# Mutations in an antibody Fv against a bacterial lactoylglutathione lyase

The target, a bacterial lactoylglutathione lyase: MIKGIHHISMKCGMAEELAKVREFYIELLGLKVIREWAEGMMIDTGNGLLEIFTNGDGTHCLGAIRHMALLTDDVDEIAAKVKAAGYEVFIEPNDKVIASNPPYPIRMAFCYGPLGEQVEFFMER

The starting Fv, with its heavy chain (HC) and light chain (LC) each numbered sequentially: VH: EVQLVQSGAEVKKPGASVKVSCKASGFTIKYSLIHWVRQRPGQGLEWIGWIDAYNGKTMFDPKFQGKARITVDASISTAYLELSRLRSDDTAVYYCSRTFLQYWGQGTLVTVSS VL: AVVMTQTPLSLPVTLGQPASISCKSSQSLLGGNGKTYLNWFQQRPGQSPKRLIYLVSKRASGVPDRFSGSGSGTDFTLKISRVEAEDLGVYYCWQSVNDVPTFGQGTKLEIK

This is the structural model for those sequences.
């Protein structure tokens, strides 16, 4: 039986990229490292892990997996924080209603992360 | 706001050592690379090395290997550059900088003269 | 080590006119990760250097859009579409793709 998402994985290939990953996910977003080993780390997002390998080419093209969404209780605060730190917020905080049955009202924003990944900040309304 | 504030100017005699400090504020130094860059009078920028403040690893330009030492004291948010066996051609402004050289300190003039 | 060669080393300009600075590397700067970590820095007289451009062509925060970067492989260019007095100073290219990052020699932008 599938129990949920355990982790999503990314790779970086140099010390500068790894430092930017720590600066963004650990320092800026306040997430905690729960595992480290010679070639990687796992960062806890609350409902799953972000795995960072340090032994790869460090680049991923956008494919069928478009972004990850991080749940937050204040989309505007987080978006302002990452923008002030010099990251590109390419979709500013805004309200949407996903036209499901029942309707699913949300607030969200998007930025580019330190490796070029798309990161969504997401809350339910 | 991110700031890197360096120690004041130093005057040294040939053969001495110097230790320049770089105090970080507005970010946690532990998660960053700290670079050191030299600029001799009227000349361009020269990369010296970096320290990964998280794990203590260093990298140096070969011409500074054995001449320069880079350390971090995370408890006081400070990186250091130590230069040994100073010569007159070590007279320069020394800059610290953060990951990818995104933010720079104000520079520290080290003068080596007899 | 990767040698970064800038031309010209001195660039006399007229305010309001375009300027262009070349940077050539002794090796390809296309990393195994598909990224080219080629940066441009500006140093105004008496000031610390400031990052203008990263990843060949991306402007750093607060940098006016009159600055643009281009290039690939071993050949890179910084352009200023209309030079202003505040643009005077020295410009450096810098690579961080290989083991030891290196600067170009610098190009001094000065009034004709």
């Amino acid at each position: 039986m599938i129990k949920g998402i355990h982790h999503i994985s990314m790779k970086c290939g140099m010390a500068e990229e790894l430092a930017k990953v720590r600066e963004f996910y650990i320092e800026l977003l306040g997430l905690k490292v729960i595992r480290e080993w010679a070639e990687g780390m796992m960062i806890d997002t609350g409902n799953g892990l972000l795995e960072i390998f340090t032994n790869g080419d460090g680049t991923h093209c956008l494919g069928a997996i478009r972004h990850m969404a991080l749940l937050t209780d204040d989309v505007d605060e987080i978006a302002a924080k990452v923008k002030a730190a010099g990251y590109e917020v390419f979709i500013e905080p805004n309200d949407k209603v996903i036209a499901s049955n029942p309707p699913y009202p949300i607030r969200m924003a998007f930025c580019y992360g330190p490796l070029g990944e798309q990161v969504e900040f997401f809350m339910e309304r | 706001e991110v700031q890197l504030v360096q120690s004041g100017a130093e005057v040294k005699k040939p053969g001495a050592s110097v230790k320049v400090s770089c105090k970080a504020s507005g970010f946690t130094i532990k998660y960053s690379l700290i670079h050191w860059v030299r600029q001799r009078p009227g000349q361009g920028l020269e990369w010296i090395g970096w320290i990964d403040a998280y794990n203590g690893k260093t990298m140096f330009d070969p011409k500074f290997q054995g001449k320069a030492r880079i350390t971090v004291d995370a408890s006081i948010s400070t990186a250091y550059l130590e230069l040994s066996r100073l010569r007159s051609d070590d007279t320069a402004v020394y800059y610290c900088s953060r990951t990818f050289l995104q933010y720079w300190g104000q520079g520290t003039l080290v003068t080596v003269s007899s | 080590a990767v040698v970064m060669t800038q031309t010209p080393l001195s660039l006399p300009v007229t305010l309001g006119q375009p300027a262009s600075i070349s940077c050539k590397s002794s090796q390809s700067l296309l990393g195994g990760n598909g990224k080219t970590y080629l940066n441009w820095f500006q140093q105004r007289p008496g000031q610390s250097p400031k990052r203008l451009i990263y990843l060949v062509s991306k402007r750093a925060s607060g940098v006016p859009d009159r600055f643009s970067g281009s290039g690939s492989g071993t050949d890179f260019t910084l352009k200023i579409s209309r030079v202003e007095a505040e643009d005077l100073g020295v410009y450096y290219c810098w690579q961080s793709v290989n083991d030891v990052p290196t600067f170009g020699q610098g190009t001094k932008l000065e009034i004709k």

Binding was never measured, and every structure and effect described here came from computational prediction.

## Round 1: HC T99→D

HC T99, in CDR-H3, packed against target E16, A19 and K20 and hydrogen-bonded to target E23. On a quick pass, T99→D seemed to hurt predicted binding badly.

The variant had no reliable pose, and the parent sequence was retained. Aspartate would have brought a negative charge between the target's glutamates, probably a poor exchange for a neutral side chain able to donate a hydrogen bond.

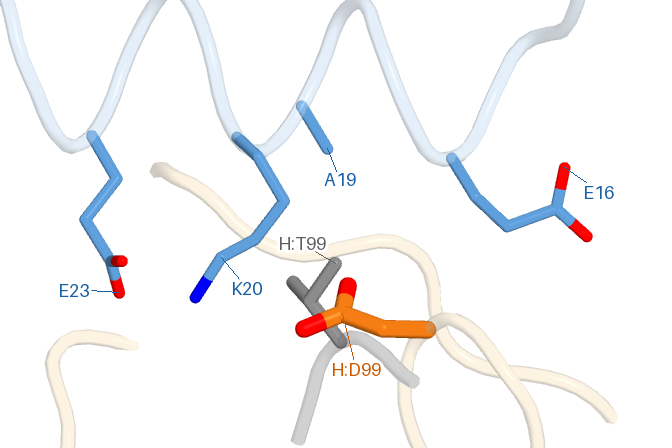
HC T99→D beside target E16, A19, K20 and E23, with the old side chain in gray, the new one in orange and target residues in blue. Here and below, any dashes link polar atoms that lie close in one sampled model; some don't hold up in repeat predictions, and the text doesn't count them.

## Round 2: HC Y54→F

HC Y54, in CDR-H2, lay against target R22 and E36 and hydrogen-bonded to the latter. The predicted consequence of Y54→F was weakened binding.

Phenylalanine kept the packing but lost the hydrogen bond. Elsewhere, LC N33 gained a backbone hydrogen bond with target G58, and HC T28 stopped packing on target E27. Since only a hydroxyl had been removed, its bond to E36 was probably worth having. Tyrosine stayed.

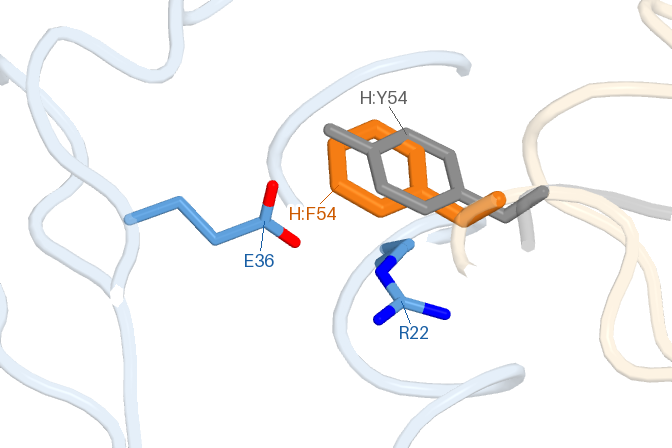
HC Y54→F with target R22 and E36.

## Round 3: LC G34→R

LC G34, in CDR-L1, only grazed target T59. With G34→R, the modelled hold of the binder on the target tightened.

The arginine hydrogen-bonded to the backbone of target D57. Its long side chain, rich in hydrogen-bond donors, apparently reached a part of the target loop that glycine could not. The mutation became part of the parent sequence.

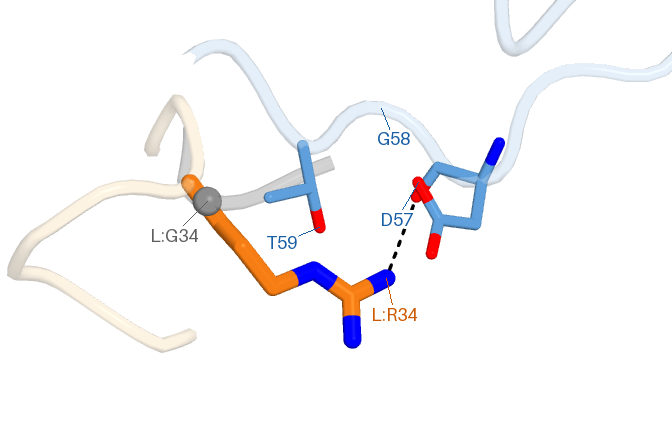
LC G34→R with target D57, G58 and T59.

## Round 4: HC F27→E

HC F27, in CDR-H1, had only marginal contact with target E27. In summary, F27→E was a large setback for predicted binding.

No dependable pose emerged, and the mutation was dropped. The new carboxylate may have been repelled by target E27. A phenylalanine at this position also commonly supports the fold of CDR-H1, so its loss may have unsettled neighboring residues that bore more of the interface.

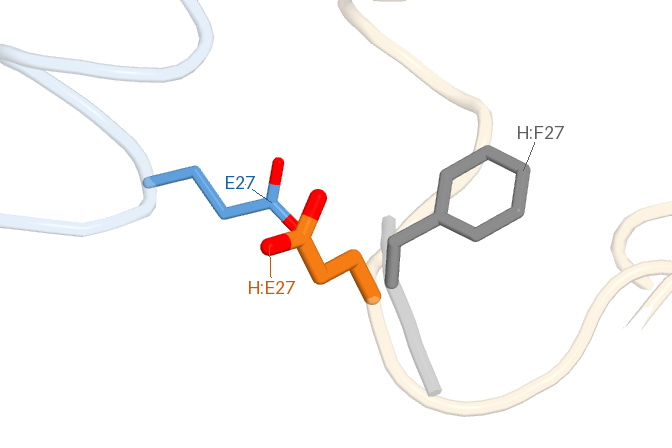
HC F27→E, overlaid on the parent's pose, with target E27.

## Round 5: HC Y31→I

HC Y31, also in CDR-H1, rested across R22, I26 and E27 of a target helix. What happened to predicted binding with Y31→I was that it went down.

Isoleucine packed on target R22, E23 and E27 and made a backbone hydrogen bond to R22, but no longer touched I26. HC S32 lost its hydrogen bond to target E23, while HC T28 and T99 lost packing on target E27 and A19, respectively. The shorter, branched side chain probably seated the loop less well than a flat ring. The parent sequence stood.

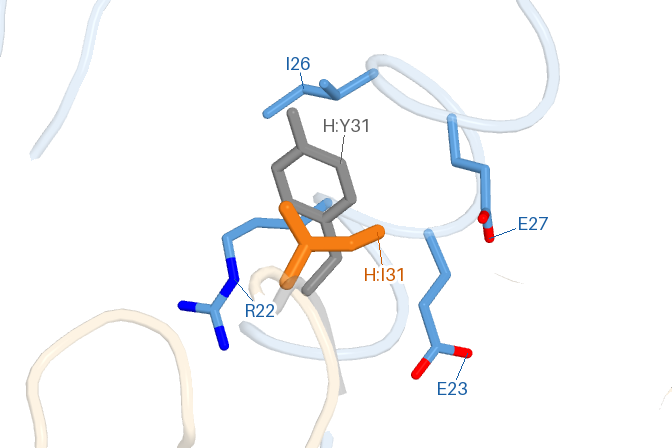
HC Y31→I with target R22, E23, I26 and E27.

## Round 6: HC Y54→E

The parent's HC Y54 offered a ring to target R22 and a hydroxyl to target E36. At first look, Y54→E seemed to do severe harm to predicted binding.

The complex could not be modelled with confidence, and the mutation was discarded. Glutamate might have paired with R22, but it gave up the ring and placed like charge near E36. Either could explain why it fared worse than phenylalanine.

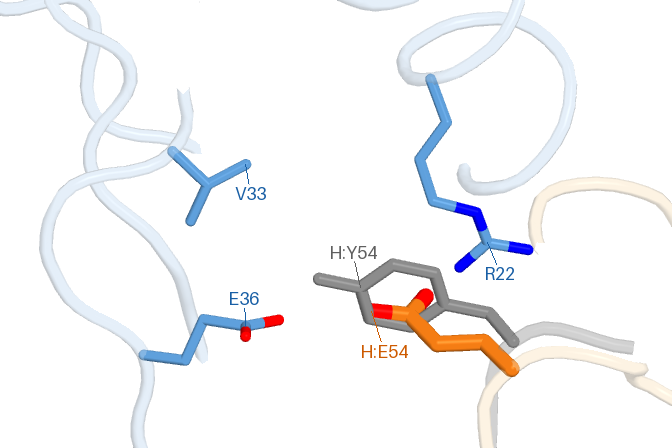
HC Y54→E, overlaid on the parent's pose, with target R22, V33 and E36.

## Round 7: HC Y31→H

This mutation put a smaller, more polar ring in place of HC Y31, which covered target R22, I26 and E27. The computed consequence of Y31→H was greatly weakened binding.

Histidine packed on target R22 and I26, with a backbone hydrogen bond to R22, but lost E27. HC T99 also stopped packing on target E16. Histidine, like isoleucine, covered only part of tyrosine's footprint, although the contacts did not explain why its penalty was so much larger. It was not kept.

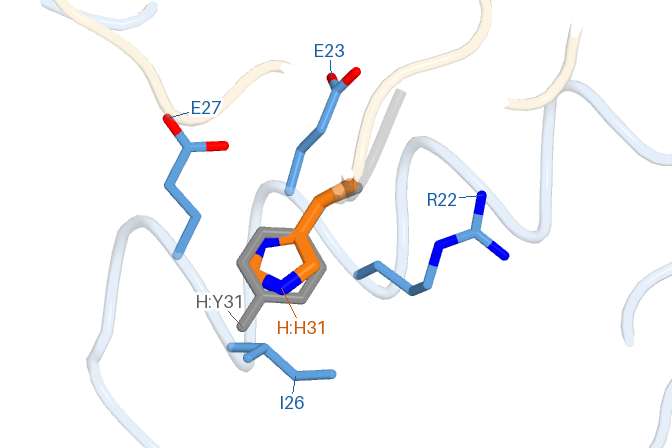
HC Y31→H with target R22, E23, I26 and E27.

## Round 8: HC Y31→R

Here a long, positively charged side chain replaced the HC Y31 ring that lay on target R22, I26 and E27. With Y31→R, the binder's predicted hold loosened sharply.

The variant yielded no trustworthy pose, so tyrosine remained. Despite the nearby glutamates, arginine may have been repelled by target R22. Taken together, the substitutions suggested that this position favored a broad, uncharged aromatic surface.

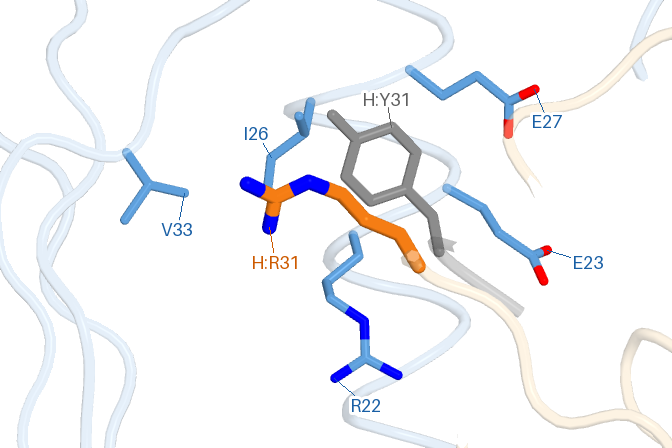
HC Y31→R, overlaid on the parent's pose, with target R22, E23, I26, E27 and V33.

## Round 9: LC K35→F

LC K35, in CDR-L1, had formed a salt bridge with target E17 in the starting design, but in the current parent sequence it simply packed on target H60 and L115. In sum, K35→F was a predicted improvement.

Phenylalanine kept that packing and extended it to target G116, while LC K58 in CDR-L2 gained a salt bridge with target E88. A hydrophobic ring probably suited the histidine and leucine better than a lysine with no charge partner, and the new salt bridge may have contributed. The mutation was carried forward alongside LC R34.

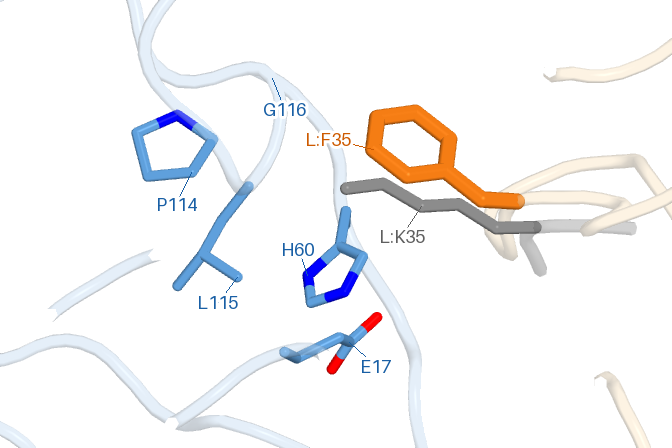
LC K35→F with target E17, H60, P114, L115 and G116.

## Round 10: LC Y54→L

LC Y54, a framework residue, just brushed target G86. With Y54→L, the expected strength of binding went down.

Leucine made no consistent contact with the target. LC N33 gained packing on target H60 and LC D99 on target M14, but hydrogen bonds were lost from HC Q102 to target K20, from LC R34 to the target D57 backbone, and between the backbones of LC N33 and target H60. The tyrosine may therefore have helped position the loops around it, and it was retained.

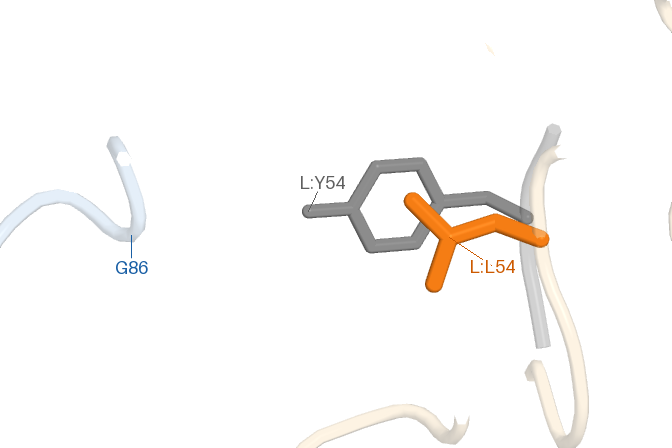
LC Y54→L with target G86.

## Round 11: LC Y54→T

The same LC Y54, at the fringe of the interface near target G86, was exchanged for a small polar residue. A quick pass suggested that Y54→T hurt predicted binding.

Threonine had no lasting target contact, and CDR-L1 changed partners. LC G32 gained a hydrogen bond to target T59, and LC N33 bonded to target E17 and G58 while losing H60 and C61. LC R34 again lost its bond to target D57. The shared losses with leucine supported an indirect role for the large ring, and the parent sequence was left unchanged.

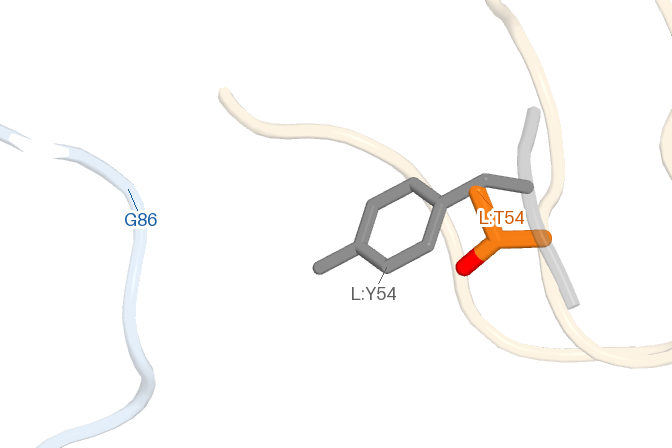
LC Y54→T with target G86.

## Round 12: HC Y54→I

On the heavy chain, Y54 packed on target R22 and E36 and hydrogen-bonded to E36. The modelled consequence of Y54→I was much weaker binding.

No convincing pose was found, and the mutation was set aside. Isoleucine carried no charge yet fared badly, as glutamate had, whereas phenylalanine had cost less. The ring thus appeared to be the main requirement, with the hydroxyl adding to it.

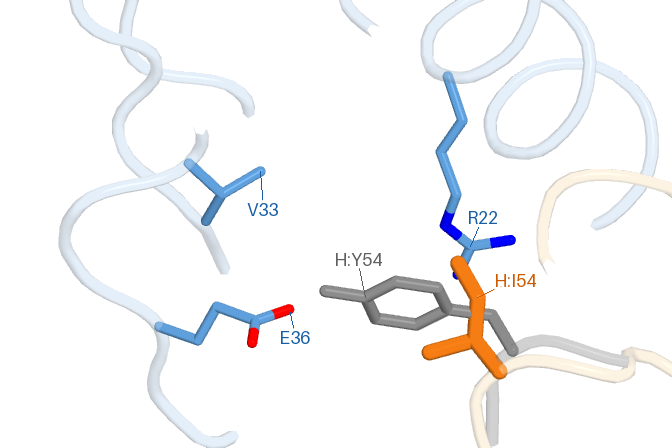
HC Y54→I, overlaid on the parent's pose, with target R22, V33 and E36.

## Round 13: HC R98→H

HC R98, at the base of CDR-H3, formed salt bridges with target E23 and E27. With R98→H, the computed hold on the target loosened greatly.

The prediction did not settle on a credible pose. Histidine is shorter and mostly uncharged at neutral pH, so it probably could neither span these glutamates nor balance their charge. Arginine stayed.

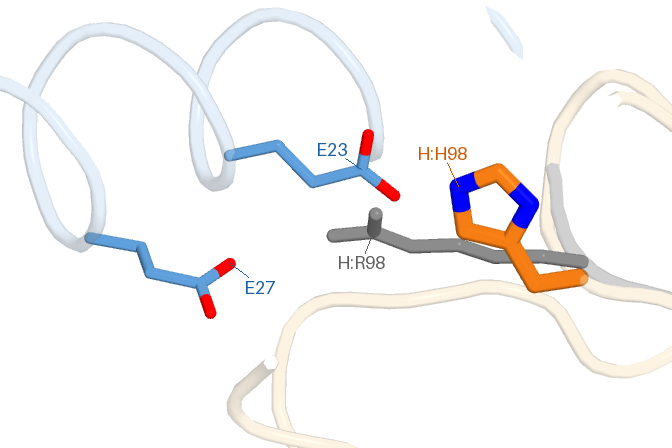
HC R98→H, overlaid on the parent's pose, with target E23 and E27.

## Round 14: LC R34→G

LC R34 hydrogen-bonded to the backbone of target D57 and packed on target G58, and this mutation restored the original glycine. In summary, R34→G was a predicted setback.

Glycine had no stable contact with the target, and neighboring LC N33 lost its backbone bond with target H60 and its packing on C61. This agreed with round 3 and suggested that the arginine, which was kept, also steadied the surrounding loop with LC F35 present.

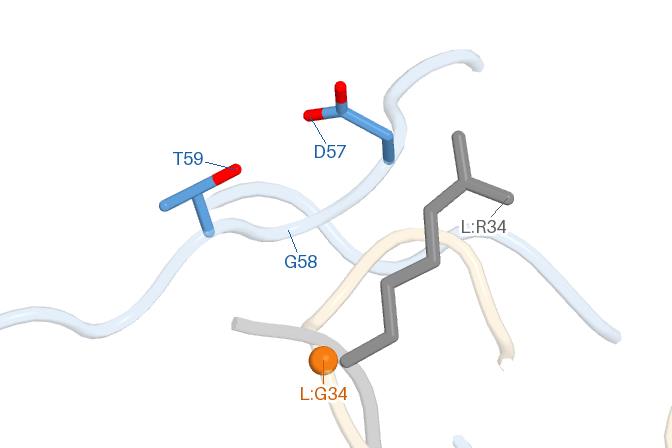
LC R34→G with target D57, G58 and T59.

## Round 15: LC L29→Y

LC L29, in CDR-L1, made no persistent contact with the target. What happened to predicted binding with L29→Y was that it went up.

Tyrosine made no such contact either. However, LC D99 in CDR-L3 gained packing on target M14 and A15, and HC Y31 gained a backbone hydrogen bond to target R22. The larger residue may have adjusted the loops from behind, but the contacts did not establish a cause. The mutation joined the parent sequence.

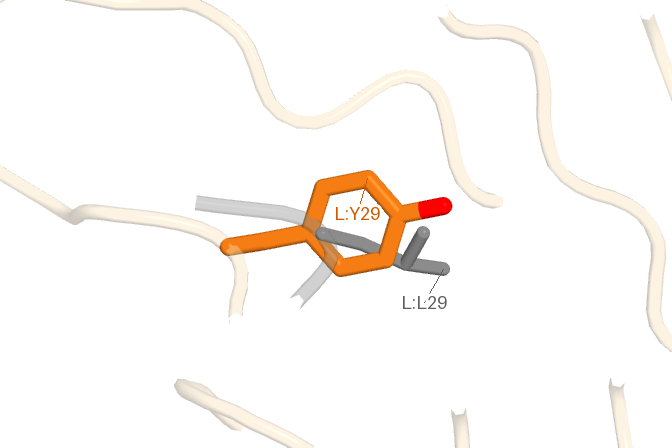
Close-up of LC L29→Y, with no target residue near enough to be drawn.

## The design with LC L29→Y, G34→R and K35→F

The best design overall: VH: EVQLVQSGAEVKKPGASVKVSCKASGFTIKYSLIHWVRQRPGQGLEWIGWIDAYNGKTMFDPKFQGKARITVDASISTAYLELSRLRSDDTAVYYCSRTFLQYWGQGTLVTVSS VL: AVVMTQTPLSLPVTLGQPASISCKSSQSYLGGNRFTYLNWFQQRPGQSPKRLIYLVSKRASGVPDRFSGSGSGTDFTLKISRVEAEDLGVYYCWQSVNDVPTFGQGTKLEIK

It differed from the start only in CDR-L1. Its interface was modelled with confidence, and its predicted binding was far better than that of the starting Fv.

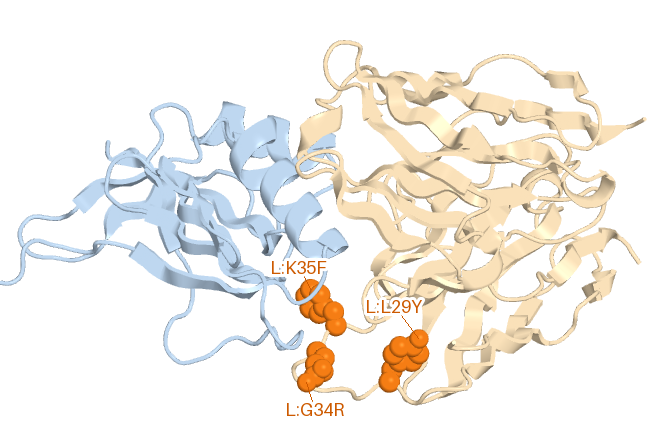
The whole final complex, with the target in pale blue, the binder in pale orange and the side chains that differ from the start as orange spheres.

## What the predictions favored against this target

The heavy chain gripped the acidic helical face running from target A15 to E27. The predictions favored a long positive side chain at HC R98 for target E23 and E27, and a small neutral hydrogen-bond donor at HC T99. They favored tyrosine both at HC 31, across target R22, I26 and E27, and at HC 54, with its ring on target R22 and its hydroxyl at E36. Other contacts, including HC D52 with target R22 and HC H35 and F100 with target E16, were present in the starting and final designs but were never tested by mutation.

The predicted gains came from the light chain. Arginine was favored at LC 34 to reach the target D57 backbone, phenylalanine at LC 35 to cover target H60, L115 and G116, and tyrosine at LC 29 for reasons that remained unclear.

The predictions argued against acidic residues at HC 27, 54 and 99, all near target glutamates, and against giving up the charge and reach of HC R98. They also disfavored replacing the aromatic residues at HC 27 and LC 54, which hardly touched the target but may have supported the loops that did.